The binder covered a largely helical surface of ribosomal RNA large subunit methyltransferase H, where a hydrophobic patch of tryptophan, methionine and leucine adjoined a cluster of charged side chains. No binding was measured; all structures and outcomes here were computed by prediction.

Target sequence: MKLFILAVGHKMPGWIASGFDEYTKRMPPELRIELREIKPELRSGGRSAESVMAAERQKIEAALPKGARIVALDERGRDWTTMQLAQALPAWQQDGRDVAFVIGGADGLDPELKARADVLLRISSMTLPHGMVRVLLAEQLYRAWSITQNHPYHRA

Starting binder, 67 residues with two helices: SKKELEEEFDKKMSAIIKSNLKEMEKVQKNRDKKSEKQLEKELEKIAKRMIKEMEKAFEEFEKKLNQ

The predicted pose of the binder on its target:
């Protein structure tokens, strides 16, 4: 199983790129994270948010791994805790499908893409600084994996 | 118990994330009063603090779990 992060946004500030890399480099080979940046669509010419989101959806769909489990990050998604993510990782590994986390641009994700998602996940109920969602996601994935490795069952 | 330690950790982690993200939102809402460089520096500071708090919470959880 491989983990993918498909994120709308490119040319991140150095501290975002460094923060992201710090956690992805700690991941084991069996849970390697591949970032696929999607170039944001311009709002020029009075384009609607819906038009921008639809164009970004097409780019995201072209970058999706075939047969991957789609986890869309959305403000209206389910709250997950670190322990819930730690429980999900082994189940996903047993399933064997690649997992693609999808992060939208400034206007969010196109509804058609969200309808295709296997899971809608909420990391925040509000707009975050450009690129911060991917840093937080990388930290949480590393943390979840660490929990699966560092907490063997023990007798009391 | 292990379940109680996990619940405590989840609550602490969620609180750290929520609190720091709320602070980032406040900084973003005030962006027109600051230079782009000043805004970026403030957001980086909050992000680094959040990461530190999260790591400390996990270290404390690990320590208690291994006692």
């Amino acid at each position: 199983m491989k983990l993918f992060i498909l994120a709308v946004g490119h040319k991140m500030p150095g501290w975002i790129a460094s923060g992201f890399d710090e956690y992805t480099k700690r991941m084991p080979p069996e849970l390697r994270i591949e970032l696929r940046e999607i170039k944001p669509e311009l709002r020029s010419g009075g384009r609607s948010a819906e038009s921008v989101m639809a164009a970004e959806r097409q780019k995201i769909e072209a970058a999706l791994p075939k047969g991957a489990r789609i986890v869309a990050l959305d403000e209206r998604g389910r709250d997950w805790t670190t322990m819930q993510l730690a429980q999900a990782l082994p189940a996903w590994q047993q399933d064997g499908r690649d997992v693609a986390f999808v992060i939208g641009g400034a206007d969010g994700l196109d509804p058609e893409l969200k309808a295709r998602a296997d899971v809608l996940l909420r990391i925040s109920s509000m707009t975050l600084p450009h690129g911060m969602v991917r840093v937080l996601l990388a930290e949480q994935l590393y943390r979840a994996w660490s929990i699966t490795q560092n907490h063997p069952y023990h007798r009391a | 118990s292990k379940k109680e330690l996990e619940e405590e950790f989840d609550k602490k982690m969620s609180a750290i994330i929520k609190s720091n993200l709320k602070e980032m939102e406040k900084v973003q809402k005030n962006r027109d009063k600051k230079s782009e460089k000043q805004l970026e520096k403030e957001l980086e500071k909050i992000a680094k603090r959040m990461i530190k708090e999260m790591e400390k919470a996990f270290e404390e959880f690990e320590k208690k779990l291994n006692q």

The starting design served as the first lead. Each variant was made from the current lead and compared with it, and its mutations were carried forward only where stated.

The first variant was M13Y/E55D. Binder M13, on helix 1, grazed target T82 and Q140, while E55, on helix 2, formed a salt bridge with target R26. The change greatly decreased predicted affinity. Y13 hydrogen-bonded to target E139 and D55 paired with target R26 and R143, so the new contacts did not explain the loss, although some packing on target M83 and M132 disappeared.

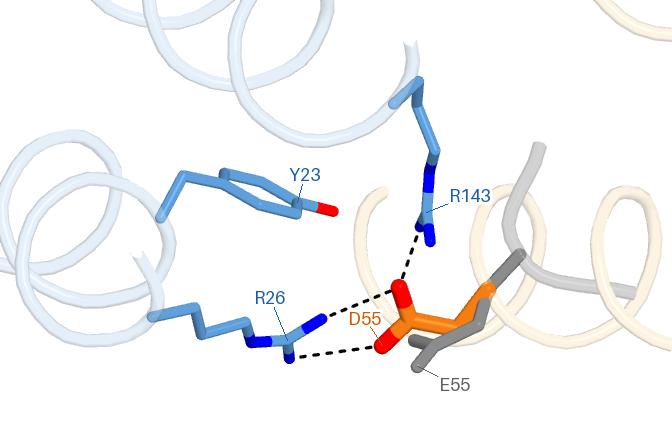
E55D beside target Y23, R26 and R143, with the old side chain gray, the new one orange and target residues blue. Throughout, dashed lines are the polar contacts of just the one model drawn; a bond that most other predictions lack is treated as absent in the text.

In K2L/I17L/M54F, binder K2 had brushed target H151 and Y153, I17 had rested on target L136, and M54 on target L136 and E139. Introduced into the current lead, these mutations produced a loss in predicted binding. L2 packed against target H151 and L17 kept its partner, but F54 held only target E139. Binder E40 and L43 also lost interactions with target W15, which may have contributed.

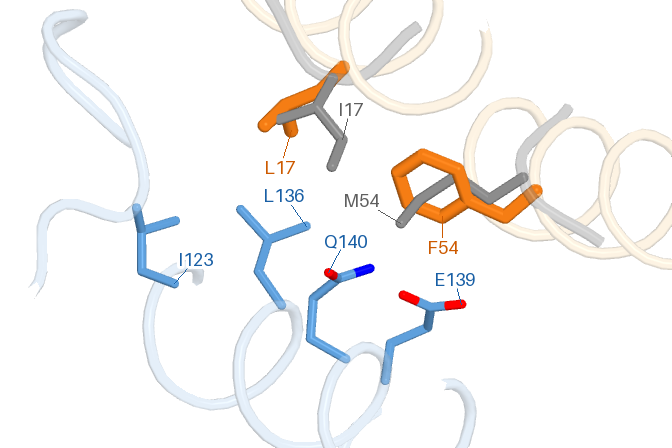
M54F and I17L near target L136, E139 and Q140.

M50T/E62F replaced a methionine lying loosely against target M132 and L136 and a glutamate hydrogen-bonded to target N150. Predicted affinity fell steeply relative to the current lead. The variant could not be placed reliably on the target, leaving no contacts to explain the fall.

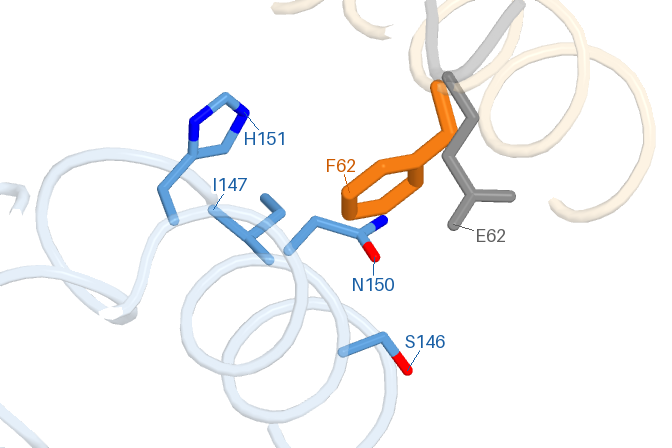
E62F with target S146, I147, N150 and H151.

K2L/E40D/M54F combined two earlier mutations with a shortening of binder E40, which had packed against target P13 and W15 and hydrogen-bonded to the latter. This binder was a much weaker predicted hit than the current lead. L2 reached target H151 and F54 covered target L136 and E139, but D40 kept only its packing against target W15. The missing hydrogen bond may have mattered.

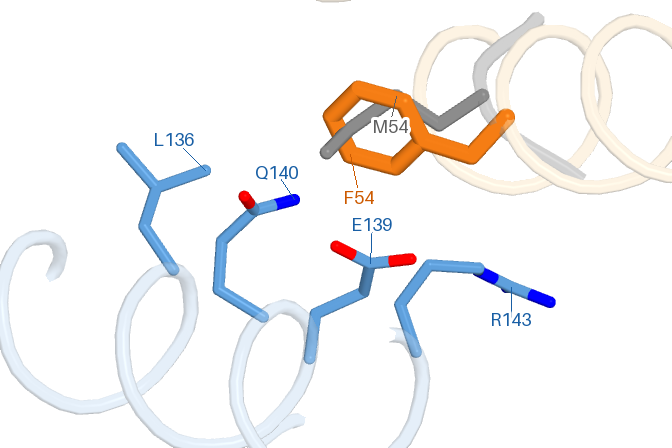
M54F among target L136, E139, Q140 and R143.

In F9Y/A47M/M54F, binder F9 had contacted target T82, M83 and I147, A47 had faced target W15 and M132, and M54 had lain on target L136 and E139. Once these mutations were made, the modelled interaction was strengthened, and the variant became the current lead. In a shifted pose, Y9 hydrogen-bonded to target R143, M47 extended to target G19 and V135, and F54 added target Y23, while binder D10 lost its hydrogen bonds. Larger side chains plausibly filled the interface better, though no mutation could be credited alone.

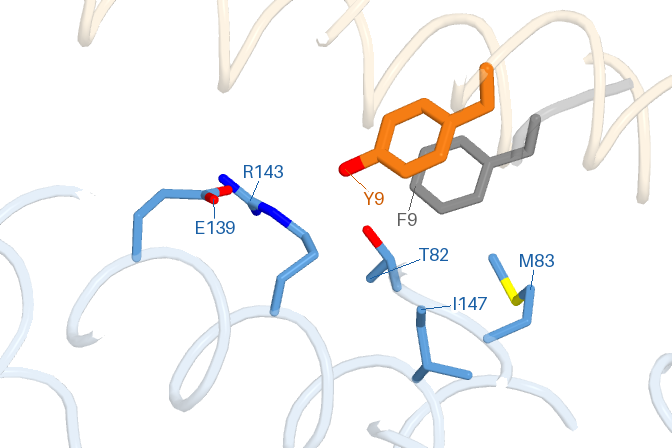
F9Y with target T82, M83, R143 and I147.

K2T/F54H changed a lysine that skimmed target H154 and the phenylalanine now against target Y23, L136 and E139. The predicted effect on binding was negative. T2 made no lasting contact, and H54 hydrogen-bonded to target Y23 but left target L136. A polar ring was probably a poorer partner for that leucine.

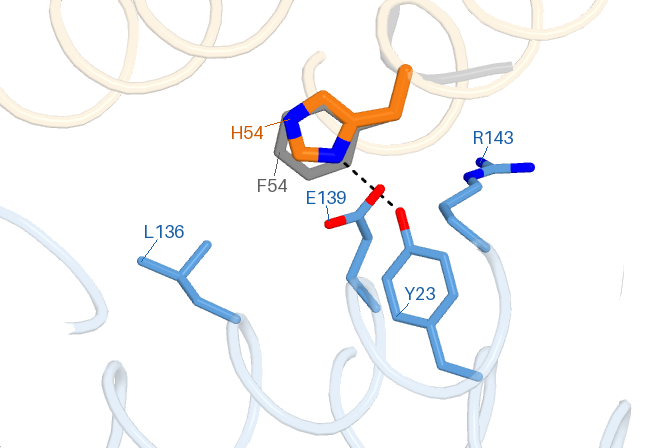
F54H beside target Y23, L136 and E139.

In S14V/K18T/E55Y, binder S14 had grazed target M126 and K18 had packed against it, while E55 had hydrogen-bonded to target Y23 and paired with target R26 and R143. The change sharply decreased computed affinity. V14 and T18 only brushed target M126. Y55 packed broadly and hydrogen-bonded to target R26, but a neutral ring cannot form salt bridges, a likely cost between two arginines.

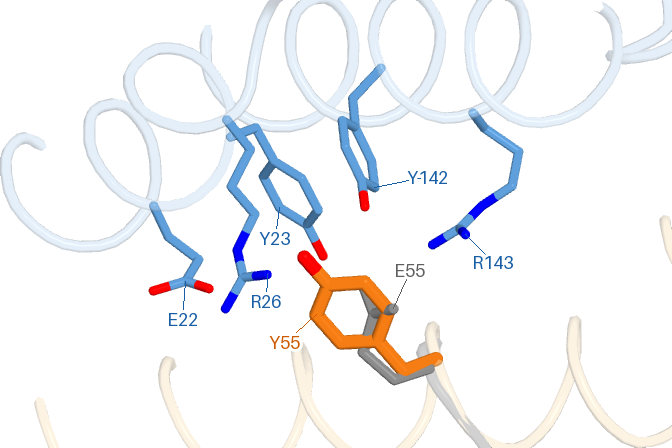
E55Y among target Y23, R26, Y142 and R143.

E40Y/F58Q/E62N altered helix 2. Binder E40 had hydrogen-bonded to the backbone of target G14 and W15, F58 had lain against target R143, S146 and I147, and E62 had skimmed target N150 and H151. These mutations produced a large loss in predicted binding. The pose moved, with Y40 packing against target P13 and W15, Q58 hydrogen-bonding to target R143 and S146, and N62 staying peripheral. Losing the backbone bonds, the aromatic packing at position 58, or both could have been responsible.

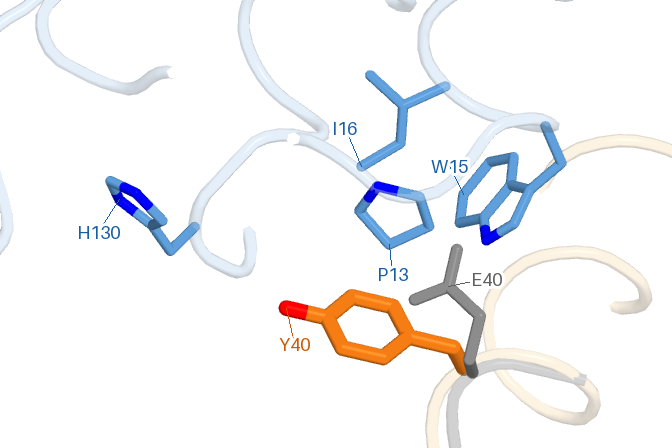
E40Y near target P13, W15 and I16, with the old binder laid onto the new pose.

In I17L/K18A/E62L, binder I17 had touched target M126 and L136, K18 had shared target M126, and E62 had sat loosely by target N150 and H151. Predicted affinity was about maintained. L17 and A18 kept the same partners and L62 had no stable contact, suggesting some tolerance at these positions.

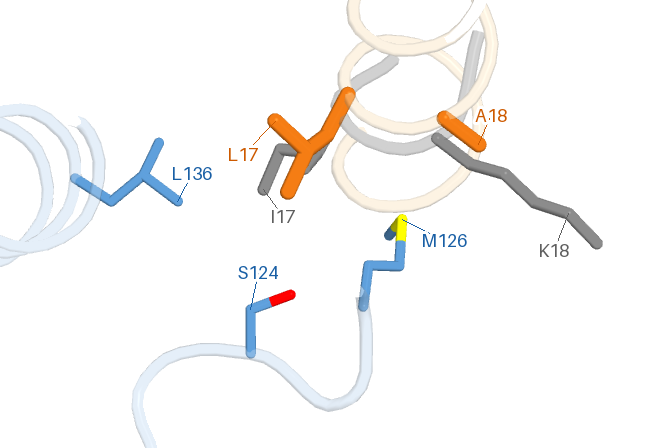
I17L and K18A with target S124, M126 and L136.

L43I/E55M replaced a leucine against target W15 and the glutamate engaging target Y23, R26 and R143. The resulting binder was a far weaker predicted hit than the current lead. No dependable binding pose emerged. Removal of the negative charge was a plausible cause, but could not be separated from the effect of a β-branched isoleucine in the helix.

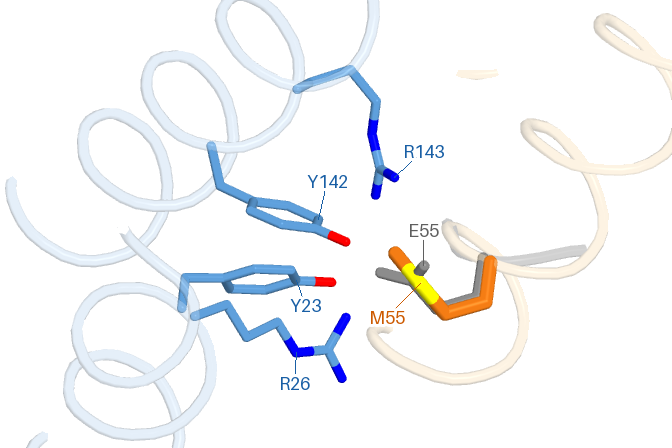
E55M near target Y23, R26 and R143, with the variant laid onto the earlier design's pose.

In L21R/E40Q/L65E, binder L21 had nestled among target M126, L128, P129 and M132, E40 had held the backbone of target G14 and W15, and L65 had grazed target H151. With these mutations, the modelled interaction was severely undermined. R21 touched only target S125, Q40 hydrogen-bonded to target W15, and E65 to target H151. A charged arginine probably suited the hydrophobic patch poorly, and the lost backbone bonds may have added to the cost.

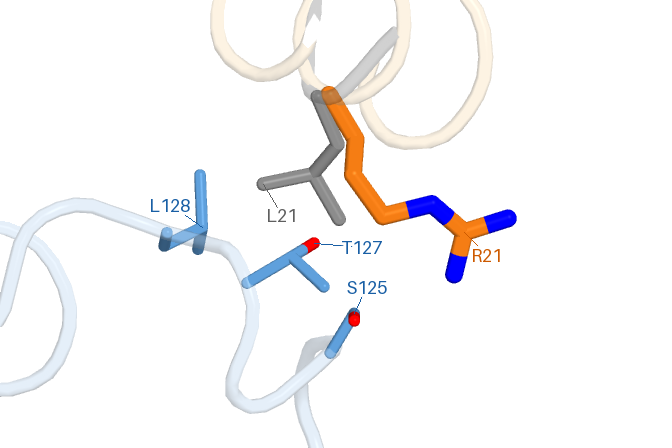
L21R near target S125, T127 and L128, with the old binder laid onto the new pose.

M13Y/L21V changed a methionine that scarcely reached target E139, together with the same binder leucine. The predicted effect on binding was positive, and this variant became the current lead. Y13 hydrogen-bonded to target E139 and packed against it and target Q140, while V21 retained target M126 and P129. The tyrosine may have added a useful polar anchor, but it had also appeared in the much poorer M13Y/E55D variant, so any benefit apparently depended on context.

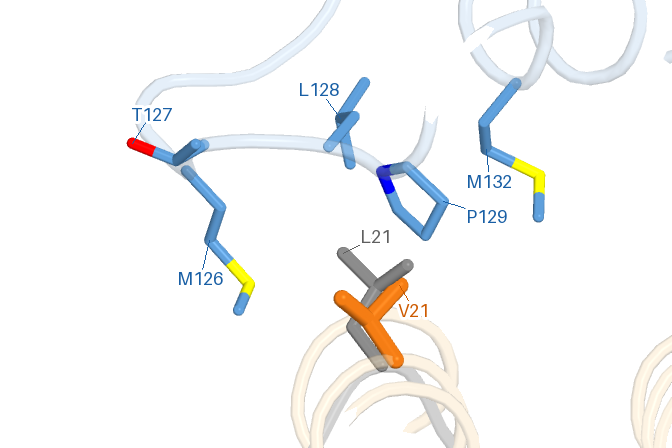
L21V with target M126, L128, P129 and M132.

In E6M/M47L, binder E6 had leaned on target M83, and M47 had spanned target W15, G19, M132 and V135. The change decreased predicted affinity. M6 kept its partner, but L47 reached only target W15 and M132, suggesting that leucine was too short to fill the site.

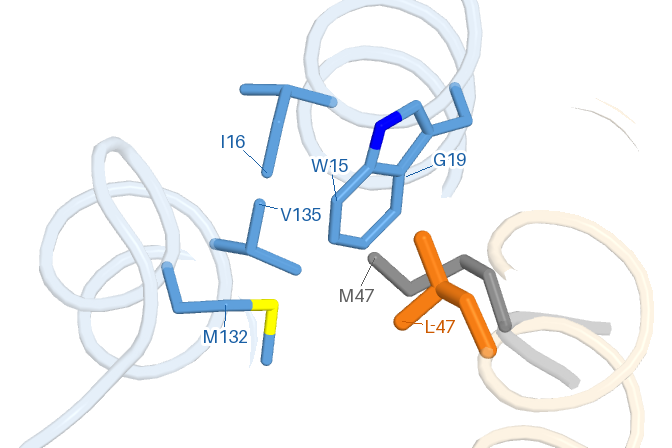
M47L among target W15, G19, M132 and V135.

E44P/M47L/E55A repeated that replacement and also changed binder E44, lightly touching target W15 and S18, and E55, bonded to target Y23, R26 and R143. Introduced into the current lead, it produced a large loss in computed binding. P44 packed against target W15, L47 again fell short, and A55 merely grazed target R143. Lost salt bridges and a helix-disrupting proline may both have compounded the thinner packing.

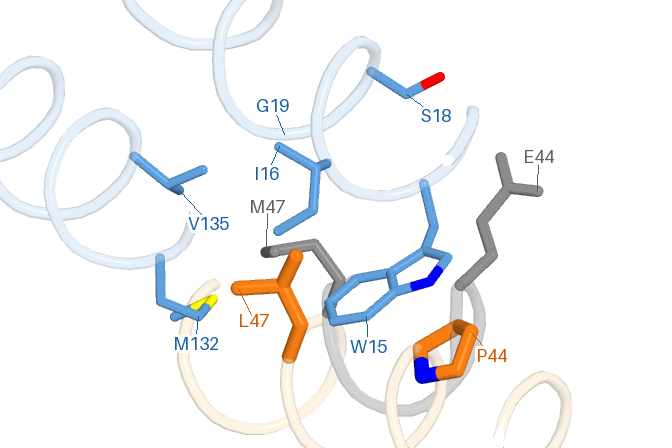
M47L and E44P near target W15, S18, G19 and M132.

In E6K/E40D/E44I, the three binder glutamates had respectively packed against target M83, bonded to the backbone of target G14 and W15, and brushed target W15 and S18. Predicted affinity stayed near that of the current lead. K6 kept its contact and I44 packed against target G14 and W15. This time D40 preserved the hydrogen bonding, perhaps explaining why the shorter acid was tolerated.

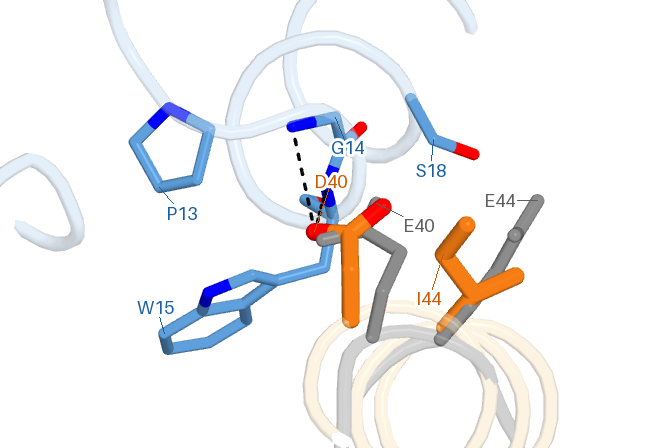
E40D and E44I beside target P13, G14, W15 and S18.

K2L/K11S/E55D changed a lysine skimming target Y153 and H154, another with no regular partner, and the glutamate held by target Y23, R26 and R143. This binder was predicted to be a hit comparable to the current lead. L2 grazed target H151, S11 remained free, and D55 lost the bond to target Y23 but kept the salt bridges. In this lead, charge seemed more important than length at position 55.

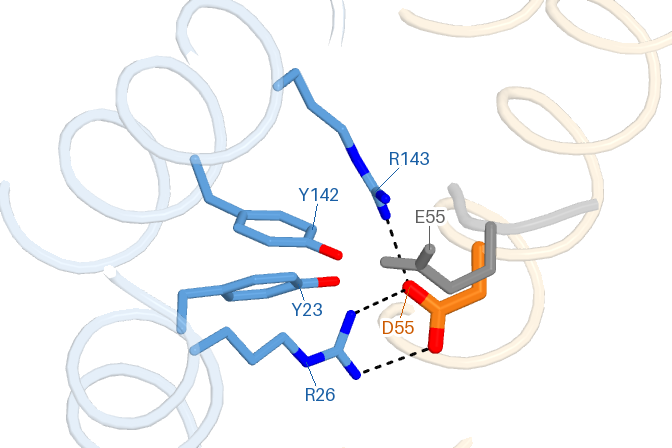
E55D with target Y23, R26, Y142 and R143.

In M24T/I51A, binder M24 had packed against target W15 and M132, and I51 against target E22 and Y23. Once both were shortened, the modelled interaction was undermined. T24 touched target P129 instead, A51 hardly reached target Y23, and binder E55 lost its hydrogen bond to that tyrosine. Reduced hydrophobic packing at either site was the likely cause.

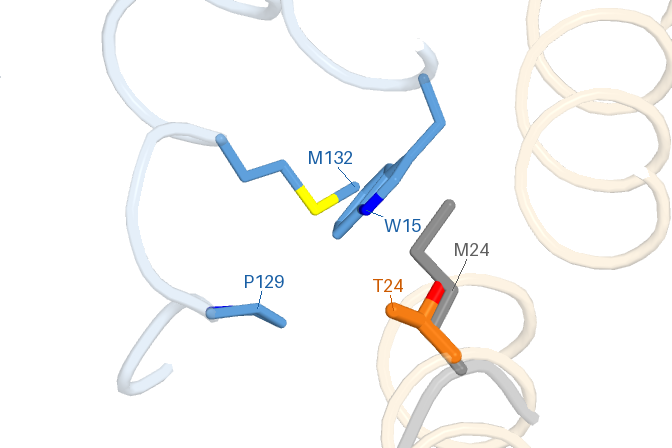
M24T near target W15, P129 and M132.

The best design overall carried F9Y/M13Y/L21V/A47M/M54F and was predicted to bind far better than the starting design.

Final sequence: SKKELEEEYDKKYSAIIKSNVKEMEKVQKNRDKKSEKQLEKELEKIMKRMIKEFEKAFEEFEKKLNQ

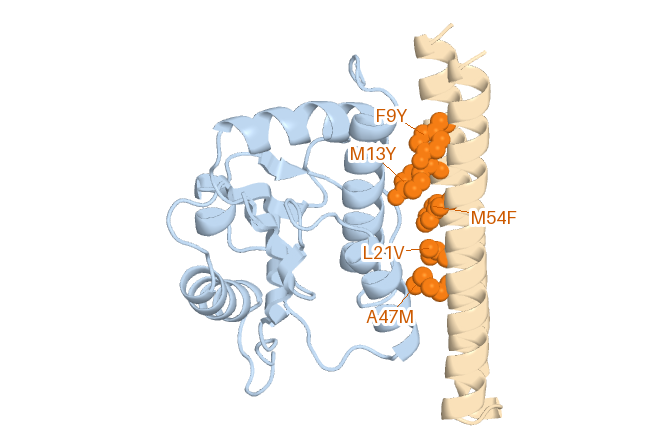
The final complex, with the target pale blue, the binder pale orange and side chains that differ from the start as orange spheres.

Because mutations always came in groups, the preferences at single positions remained inferences. The predictions favored a hydrophobic core, with binder M24, L43 and a long M47 around target W15, aliphatic residues at binder 17 and 21 toward target L136 and M126, and bulky I51, F54 and F58 along helix 2. Tyrosines at binder 9 and 13 accompanied the gains, though only Y13 kept its hydrogen bond in the final complex. The predictions also favored two acidic anchors, one at binder 40 reaching the backbone of target G14 and W15, and one at binder 55 pairing with target R26 and R143. They disfavored variants that neutralized either acid, put polar or charged side chains at binder 21, 24, 54 or 58, shortened 47 or 51, or placed proline within helix 2.